# Fitting a helical minibinder to Moraxella NinB

This site on the NinB protein of Moraxella is largely helical, and it mixes aliphatic side chains with polar and charged ones. The chemical problem is to cover the greasy surface without stripping water from polar groups that then find no partner.

Target sequence: MNQRFRLLNLDIFKACTDEILARFTKSDKPVNVIITDDDETRSHAQNRLYWLWLTQIGDAWGQDKDSLHIDFKRRFLSRIYLRDGTDTRLNDCLPSLQIVKQTAGTAVYEAIAQQIASGISTTKASTKQMTEYLNDIYAFCYGRGLLLQIPSDLEWVCTKS

Starting 84-residue minibinder: NEEEREERRRKIERALEALMRVVEELLGKDPEAASKPIRLFLNLLLFFAEEAEDDGGESDEEEREENREFIDYWRKKLAAILAQ

Structure prediction before any mutation:
Amino acid sequence: MNQRFRLLNLDIFKACTDEILARFTKSDKPVNVIITDDDETRSHAQNRLYWLWLTQIGDAWGQDKDSLHIDFKRRFLSRIYLRDGTDTRLNDCLPSLQIVKQTAGTAVYEAIAQQIASGISTTKASTKQMTEYLNDIYAFCYGRGLLLQIPSDLEWVCTKS
Amino acid sequence: NEEEREERRRKIERALEALMRVVEELLGKDPEAASKPIRLFLNLLLFFAEEAEDDGGESDEEEREENREFIDYWRKKLAAILAQ
Repeated sequence: MNQRFRLLNLDIFKACTDEILARFTKSDKPVNVIITDDDETRSHAQNRLYWLWLTQIGDAWGQDKDSLHIDFKRRFLSRIYLRDGTDTRLNDCLPSLQIVKQTAGTAVYEAIAQQIASGISTTKASTKQMTEYLNDIYAFCYGRGLLLQIPSDLEWVCTKS
Repeated sequence: NEEEREERRRKIERALEALMRVVEELLGKDPEAASKPIRLFLNLLLFFAEEAEDDGGESDEEEREENREFIDYWRKKLAAILAQ
């Protein structure tokens, strides 16, 4: 399991060194430590915020975060990808889905379309697309009475797109 | 979670089964139209394969083998229908 420590203060620094020592003393394998002086990349910070929000939503609504991940990709990210041509296989499915609808009706069409749209990968999203995706999720939750919390070390992701 | 992965797999299986019925129907009455649902079937399998390989973390060897067996099973089912 990979752990990330953003060394903002001495307490986090101590936690980081404690974890390194614990793994070093218990692991039968060499421990790799990656140290960077640069700020966390925007894309990495966005991914952390995304999974944090999925956890918050899951806790609030009694849903599993992996199921929310699949549902939100279908609801929001697939439309962004279709608009921008990020995954042309998704665009190529549209004519075929129309044949399915004509042949087997709307219910079968929707079931298949949902599985296609849910299979896209967030790793292909640009930071601009990920910003839009996160904003869609935030608005969706707000409209349903859930105010998503943003940790102080991630506020910069939301105020600058 | 294994329960969530199984539920996801079941939803994909239901979609593949429904799509298979569409392919079979079109092969019988409009074979030229069947090419699009066939491509859709293959694209769904490709999306599933990518999801299983790139799920942001890791999967063990047993899970990867199960996913390959799932993909091969459905690919072979499609091939059998097309060989009729």

Every structure and effect described here was computed by prediction, and none was measured.

In the starting model, the binder's first helix laid Ala15 and Leu19 against target Ile112, and Val22, Glu25 and Leu26 against target Thr103. Its second helix ran Lys36, Leu40, Leu44 and Phe47 along the site. Each new design was made from the best so far, the working design.

## N1Y/F47H

Bearing N1Y/F47H, the binder was predicted to bind far less strongly, and the pair was dropped. The complex could not be modelled reliably. Binder Asn1 had only grazed the target, whereas Phe47 had lain against a patch including target Leu90, Ile116 and Ile120. A polar imidazole probably suits that patch poorly, although the two mutations were not separated.

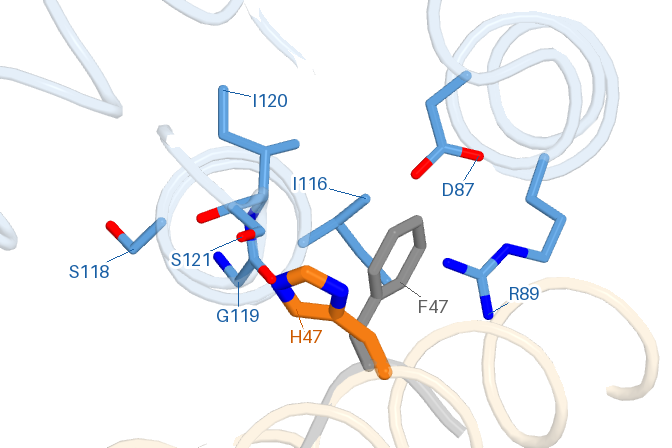
F47H laid onto the earlier pose near target Arg89, Ile116 and Ile120, with the old side chain gray, the new one orange and target residues blue. In every panel, a dashed line is a polar contact in that particular model; the text goes by what most predictions agree on, which may be fewer bonds.

## R8N/L19V

What R8N/L19V produced was far weaker predicted binding, with no dependable placement of the binder. Its Arg8 had touched target Ile70 and hydrogen-bonded to Gln115, while its Leu19 had covered target Ile112. Both replacements are shorter, so either may have fallen short of its partner. The starting design stood.

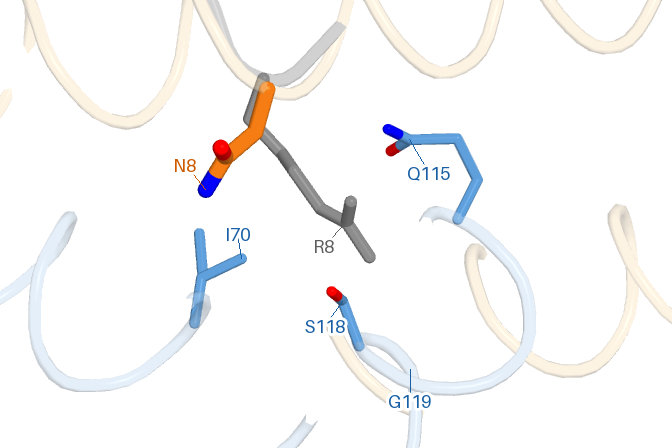
R8N laid onto the earlier pose, with target Ile70 and Gln115.

## A33H/N43Q/L46Y

Against the working design, A33H/N43Q/L46Y was predicted to leave a much poorer binder, and it was discarded. Binder Asn43 had rested on target Cys93, while Ala33 and Leu46 had brushed target Ile99 and Arg89, respectively. All three side chains grew, so crowding is plausible, but there was no trustworthy structure in which to check.

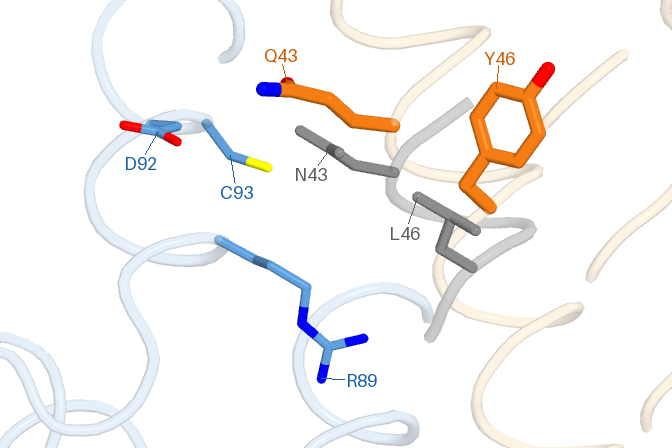
N43Q and L46Y beside target Arg89, Asp92 and Cys93.

## E4K/E50L

With E4K/E50L, modelled binding fell sharply, and neither mutation was kept. No convincing arrangement emerged. Binder Glu4 had sat near the like-charged target Asp64, where lysine should ease repulsion. Binder Glu50, though close to target Asp87, had formed salt bridges with Arg89 and Lys124. Leucine cannot make these, and their loss may have outweighed any relief.

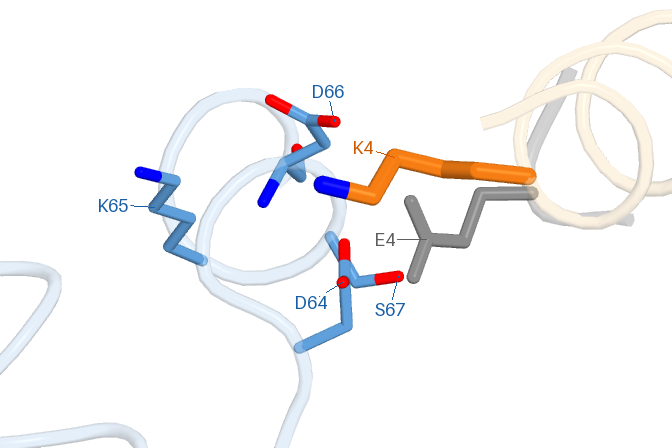
E4K laid onto the earlier pose, near target Asp64 and Asp66.

## N1S/I12R

N1S/I12R produced tighter predicted binding and became the working design. Binder Ser1 made no lasting contact, and Arg12 only skimmed target Gln115, as isoleucine had. Elsewhere, binder Ala18 met target Val108 and binder Phe48 met target Gln115, while the binder lost the Arg8 contacts and the packing of Ala15. Arginine may suit a partly exposed position better, but the contacts offer no clear explanation.

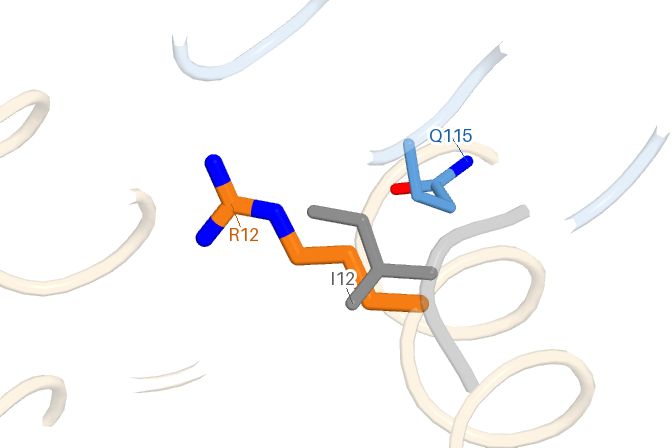
I12R next to target Gln115.

## V22Q

V22Q was predicted to make a far poorer binder, one that could not be placed with confidence. Binder Val22 had packed against target Thr103. A longer side chain ending in an amide probably fits badly there and is costly to take out of water. Valine stayed.

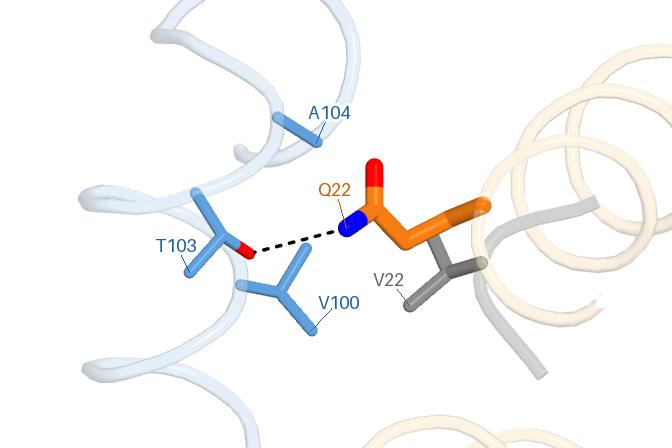
V22Q with target Val100, Thr103 and Ala104.

## E25I/R39K/E58R

Bearing E25I/R39K/E58R, the binder was expected to bind about as strongly as before, so the working design was unchanged. Binder Ile25 settled against target Thr103, which glutamate had hardly reached, and binder Val22 picked up target Val100. However, Lys39 lacked the arginine's salt bridge to target Asp92, and binder position 58 remained out of contact. Gains and losses may have cancelled.

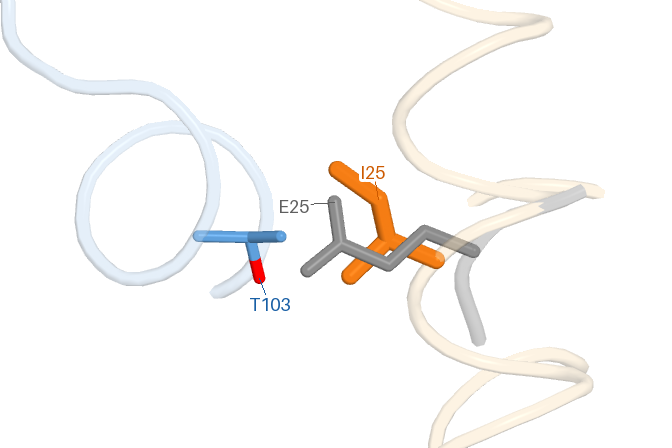
E25I beside target Thr103.

## A33T/K36I/R39V

What A33T/K36I/R39V gave was much weaker computed binding, and it was set aside. Binder Ile36 still touched target Ser96 and Ile99, but lacked the lysine's contact with Pro95 and its backbone hydrogen bond to Ser96. Binder Val39 gave up the bridge to target Asp92, and Thr33 made no steady contact. Binder Val22, Leu26 and Pro37 also lost packing, suggesting that this whole end had loosened.

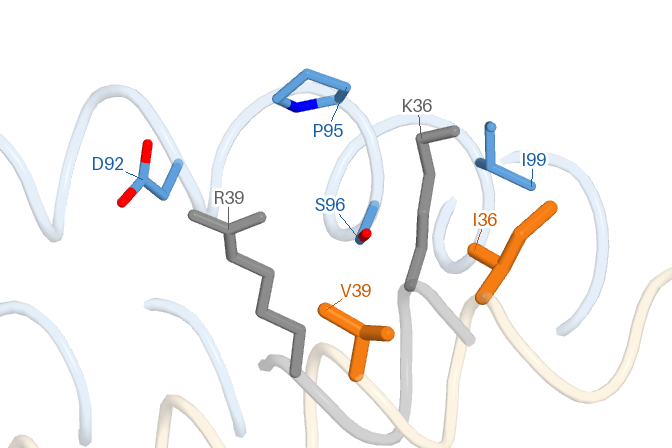
K36I and R39V with target Asp92, Pro95, Ser96 and Ile99.

## L26E/D54Y

Against the working design, L26E/D54Y was predicted to leave a poorer binder and was not adopted. Binder Leu26 had leaned on target Thr103, which glutamate scarcely touched. Binder Asp54 had hydrogen-bonded to target Ser121, whereas tyrosine merely grazed Thr123. Either the lost nonpolar cover or the lost bond could account for the decline.

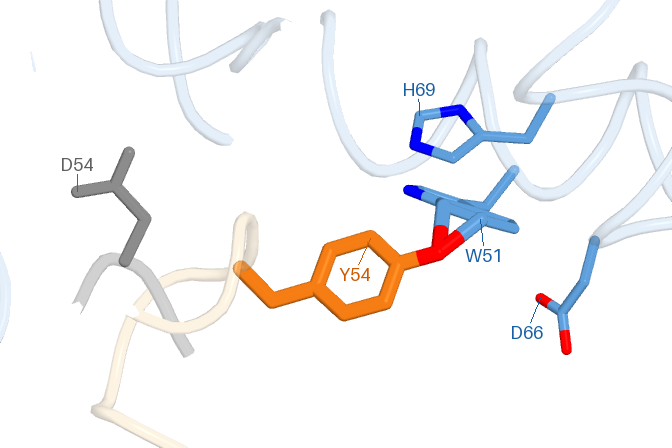
D54Y, with the old binder laid onto the new pose, and target Trp51, Asp66 and His69.

## A15V

Carrying A15V, the binder was predicted to bind less strongly, so alanine was retained. Valine pressed against target Ala111, Ile112 and Gln115, all of which alanine had only brushed, and binder Leu44 shifted from target Gln115 to Ile112. The added bulk may have disturbed the seating of the helices, and valine's branching is also less favorable in a helix.

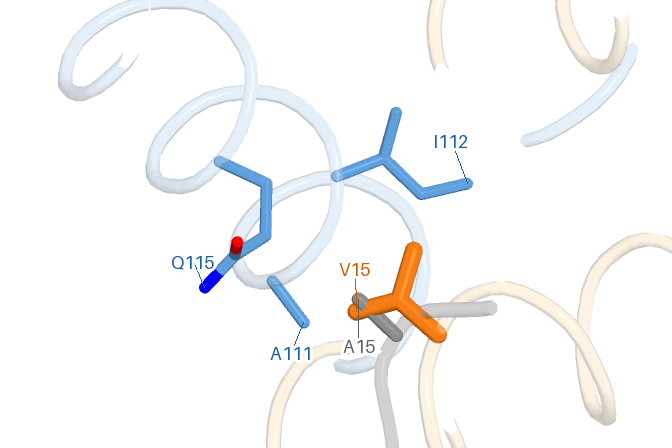
A15V among target Ala111, Ile112 and Gln115.

## E4R/E25K/E51N

E4R/E25K/E51N produced tighter modelled binding, and all three entered the working design. Binder Arg4 replaced a repulsion near target Asp64 with a salt bridge to Asp66. Binder Lys25 packed against target Thr103, while Asn51 lost the glutamate's faint contacts with target Ser118 and Gly119. Better charge matching is a reasonable inference, though no single mutation can take the credit.

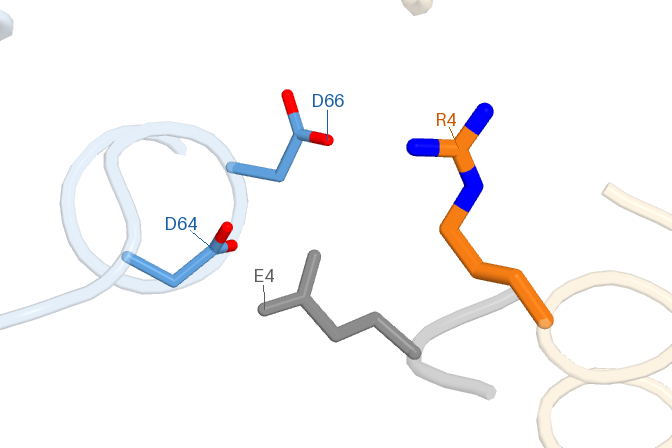
E4R with target Asp64 and Asp66.

## K36A/F41H/N43F

K36A/F41H/N43F was predicted to leave a far poorer binder, with no reliable docking, and was rejected. Alanine removed the long binder side chain that had spanned target Pro95, Ser96 and Ile99. Binder Asn43 had touched target Arg89. Binder Phe41 had had no steady target partner, so any effect of histidine may have come through the fold.

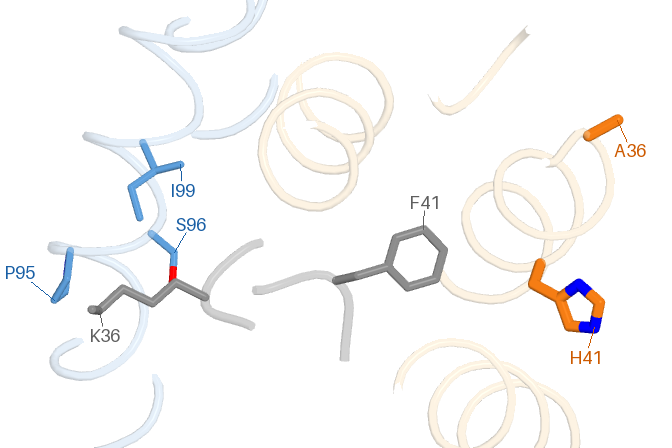
K36A and F41H laid onto the earlier pose, with target Pro95, Ser96 and Ile99.

## L78A

With L78A, the binder bound less strongly in the prediction, and leucine was kept. Neither side chain at this position on the binder's third helix engaged the target, so contacts do not explain the result. Leucine may help support the two binding helices.

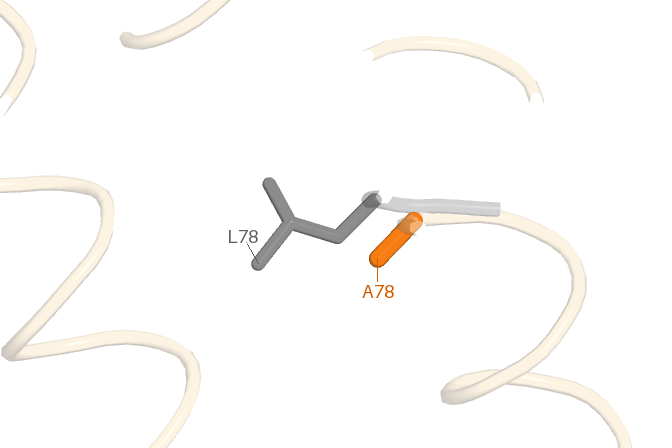
L78A, with no target residue near enough to draw.

## N43F/A80E

What N43F/A80E produced was weaker predicted binding, and the working design stood. Binder Phe43 reached target Cys93 and Ile116 as well as Arg89, the asparagine's partner, while binder position 80 stayed out of contact. Meanwhile binder Leu40 lost target Ile112, and binder Leu44 lost target Gln115. The ring may have displaced its neighbors, although Glu80 could also have contributed.

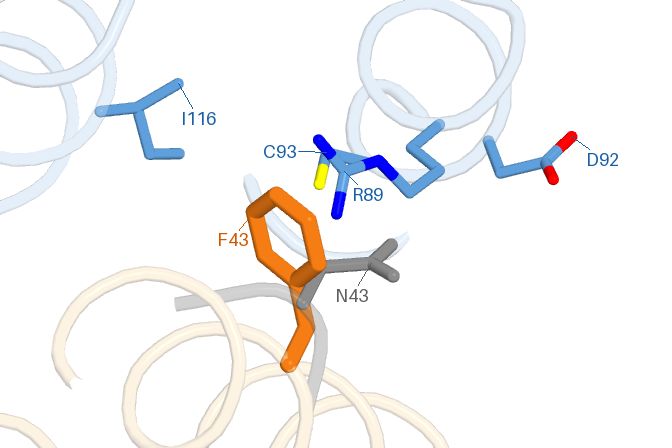
N43F near target Arg89, Cys93 and Ile116.

## F47I

Against the working design, F47I was predicted to make a better binder, and it was carried forward. Binder Phe47 had by then been packing only against target Arg89 and Gly119. Isoleucine kept both and added Ile116, and binder Asn43 regained target Cys93. A compact aliphatic group seems to fit this patch better than a flat ring.

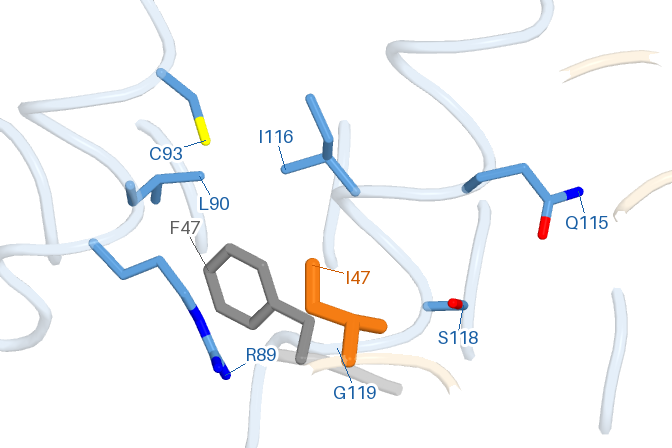
F47I with target Arg89, Cys93, Ile116 and Gly119.

## What the target wants

The best design overall carried N1S/E4R/I12R/E25K/F47I/E51N. It was predicted to bind far better than the start, through a confidently modelled interface.

Final sequence: SEERREERRRKRERALEALMRVVEKLLGKDPEAASKPIRLFLNLLLIFAENAEDDGGESDEEEREENREFIDYWRKKLAAILAQ

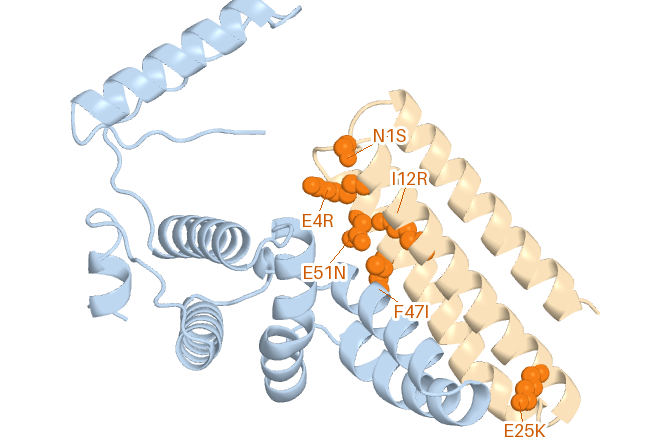
The final complex, with the target pale blue, the binder pale orange and side chains that differ from the start as orange spheres.

The predictions favor an aliphatic center, with binder Leu19, Leu40, Leu44 and Ile47 covering the surface around target Ile112 and Ile116. Beside it, they favor nonpolar binder Val22 and Leu26 against target Thr103, and the long Lys36 across target Pro95, Ser96 and Ile99. At the rim they favor complementary polar groups: in the final model, binder Arg4 paired with target Asp64, binder Glu50 with target Arg89, and binder Asn51 with target Ser118.

Single mutations argue against glutamine at binder position 22, valine at 15 and trimming Leu78. Combined mutations argue more tentatively against histidine at 47, larger residues at 43, and replacing Leu26, Lys36 or Glu50. Throughout, the predictions favor side chains that fit without disturbing the packing of their neighbors over those that simply touch more of the target.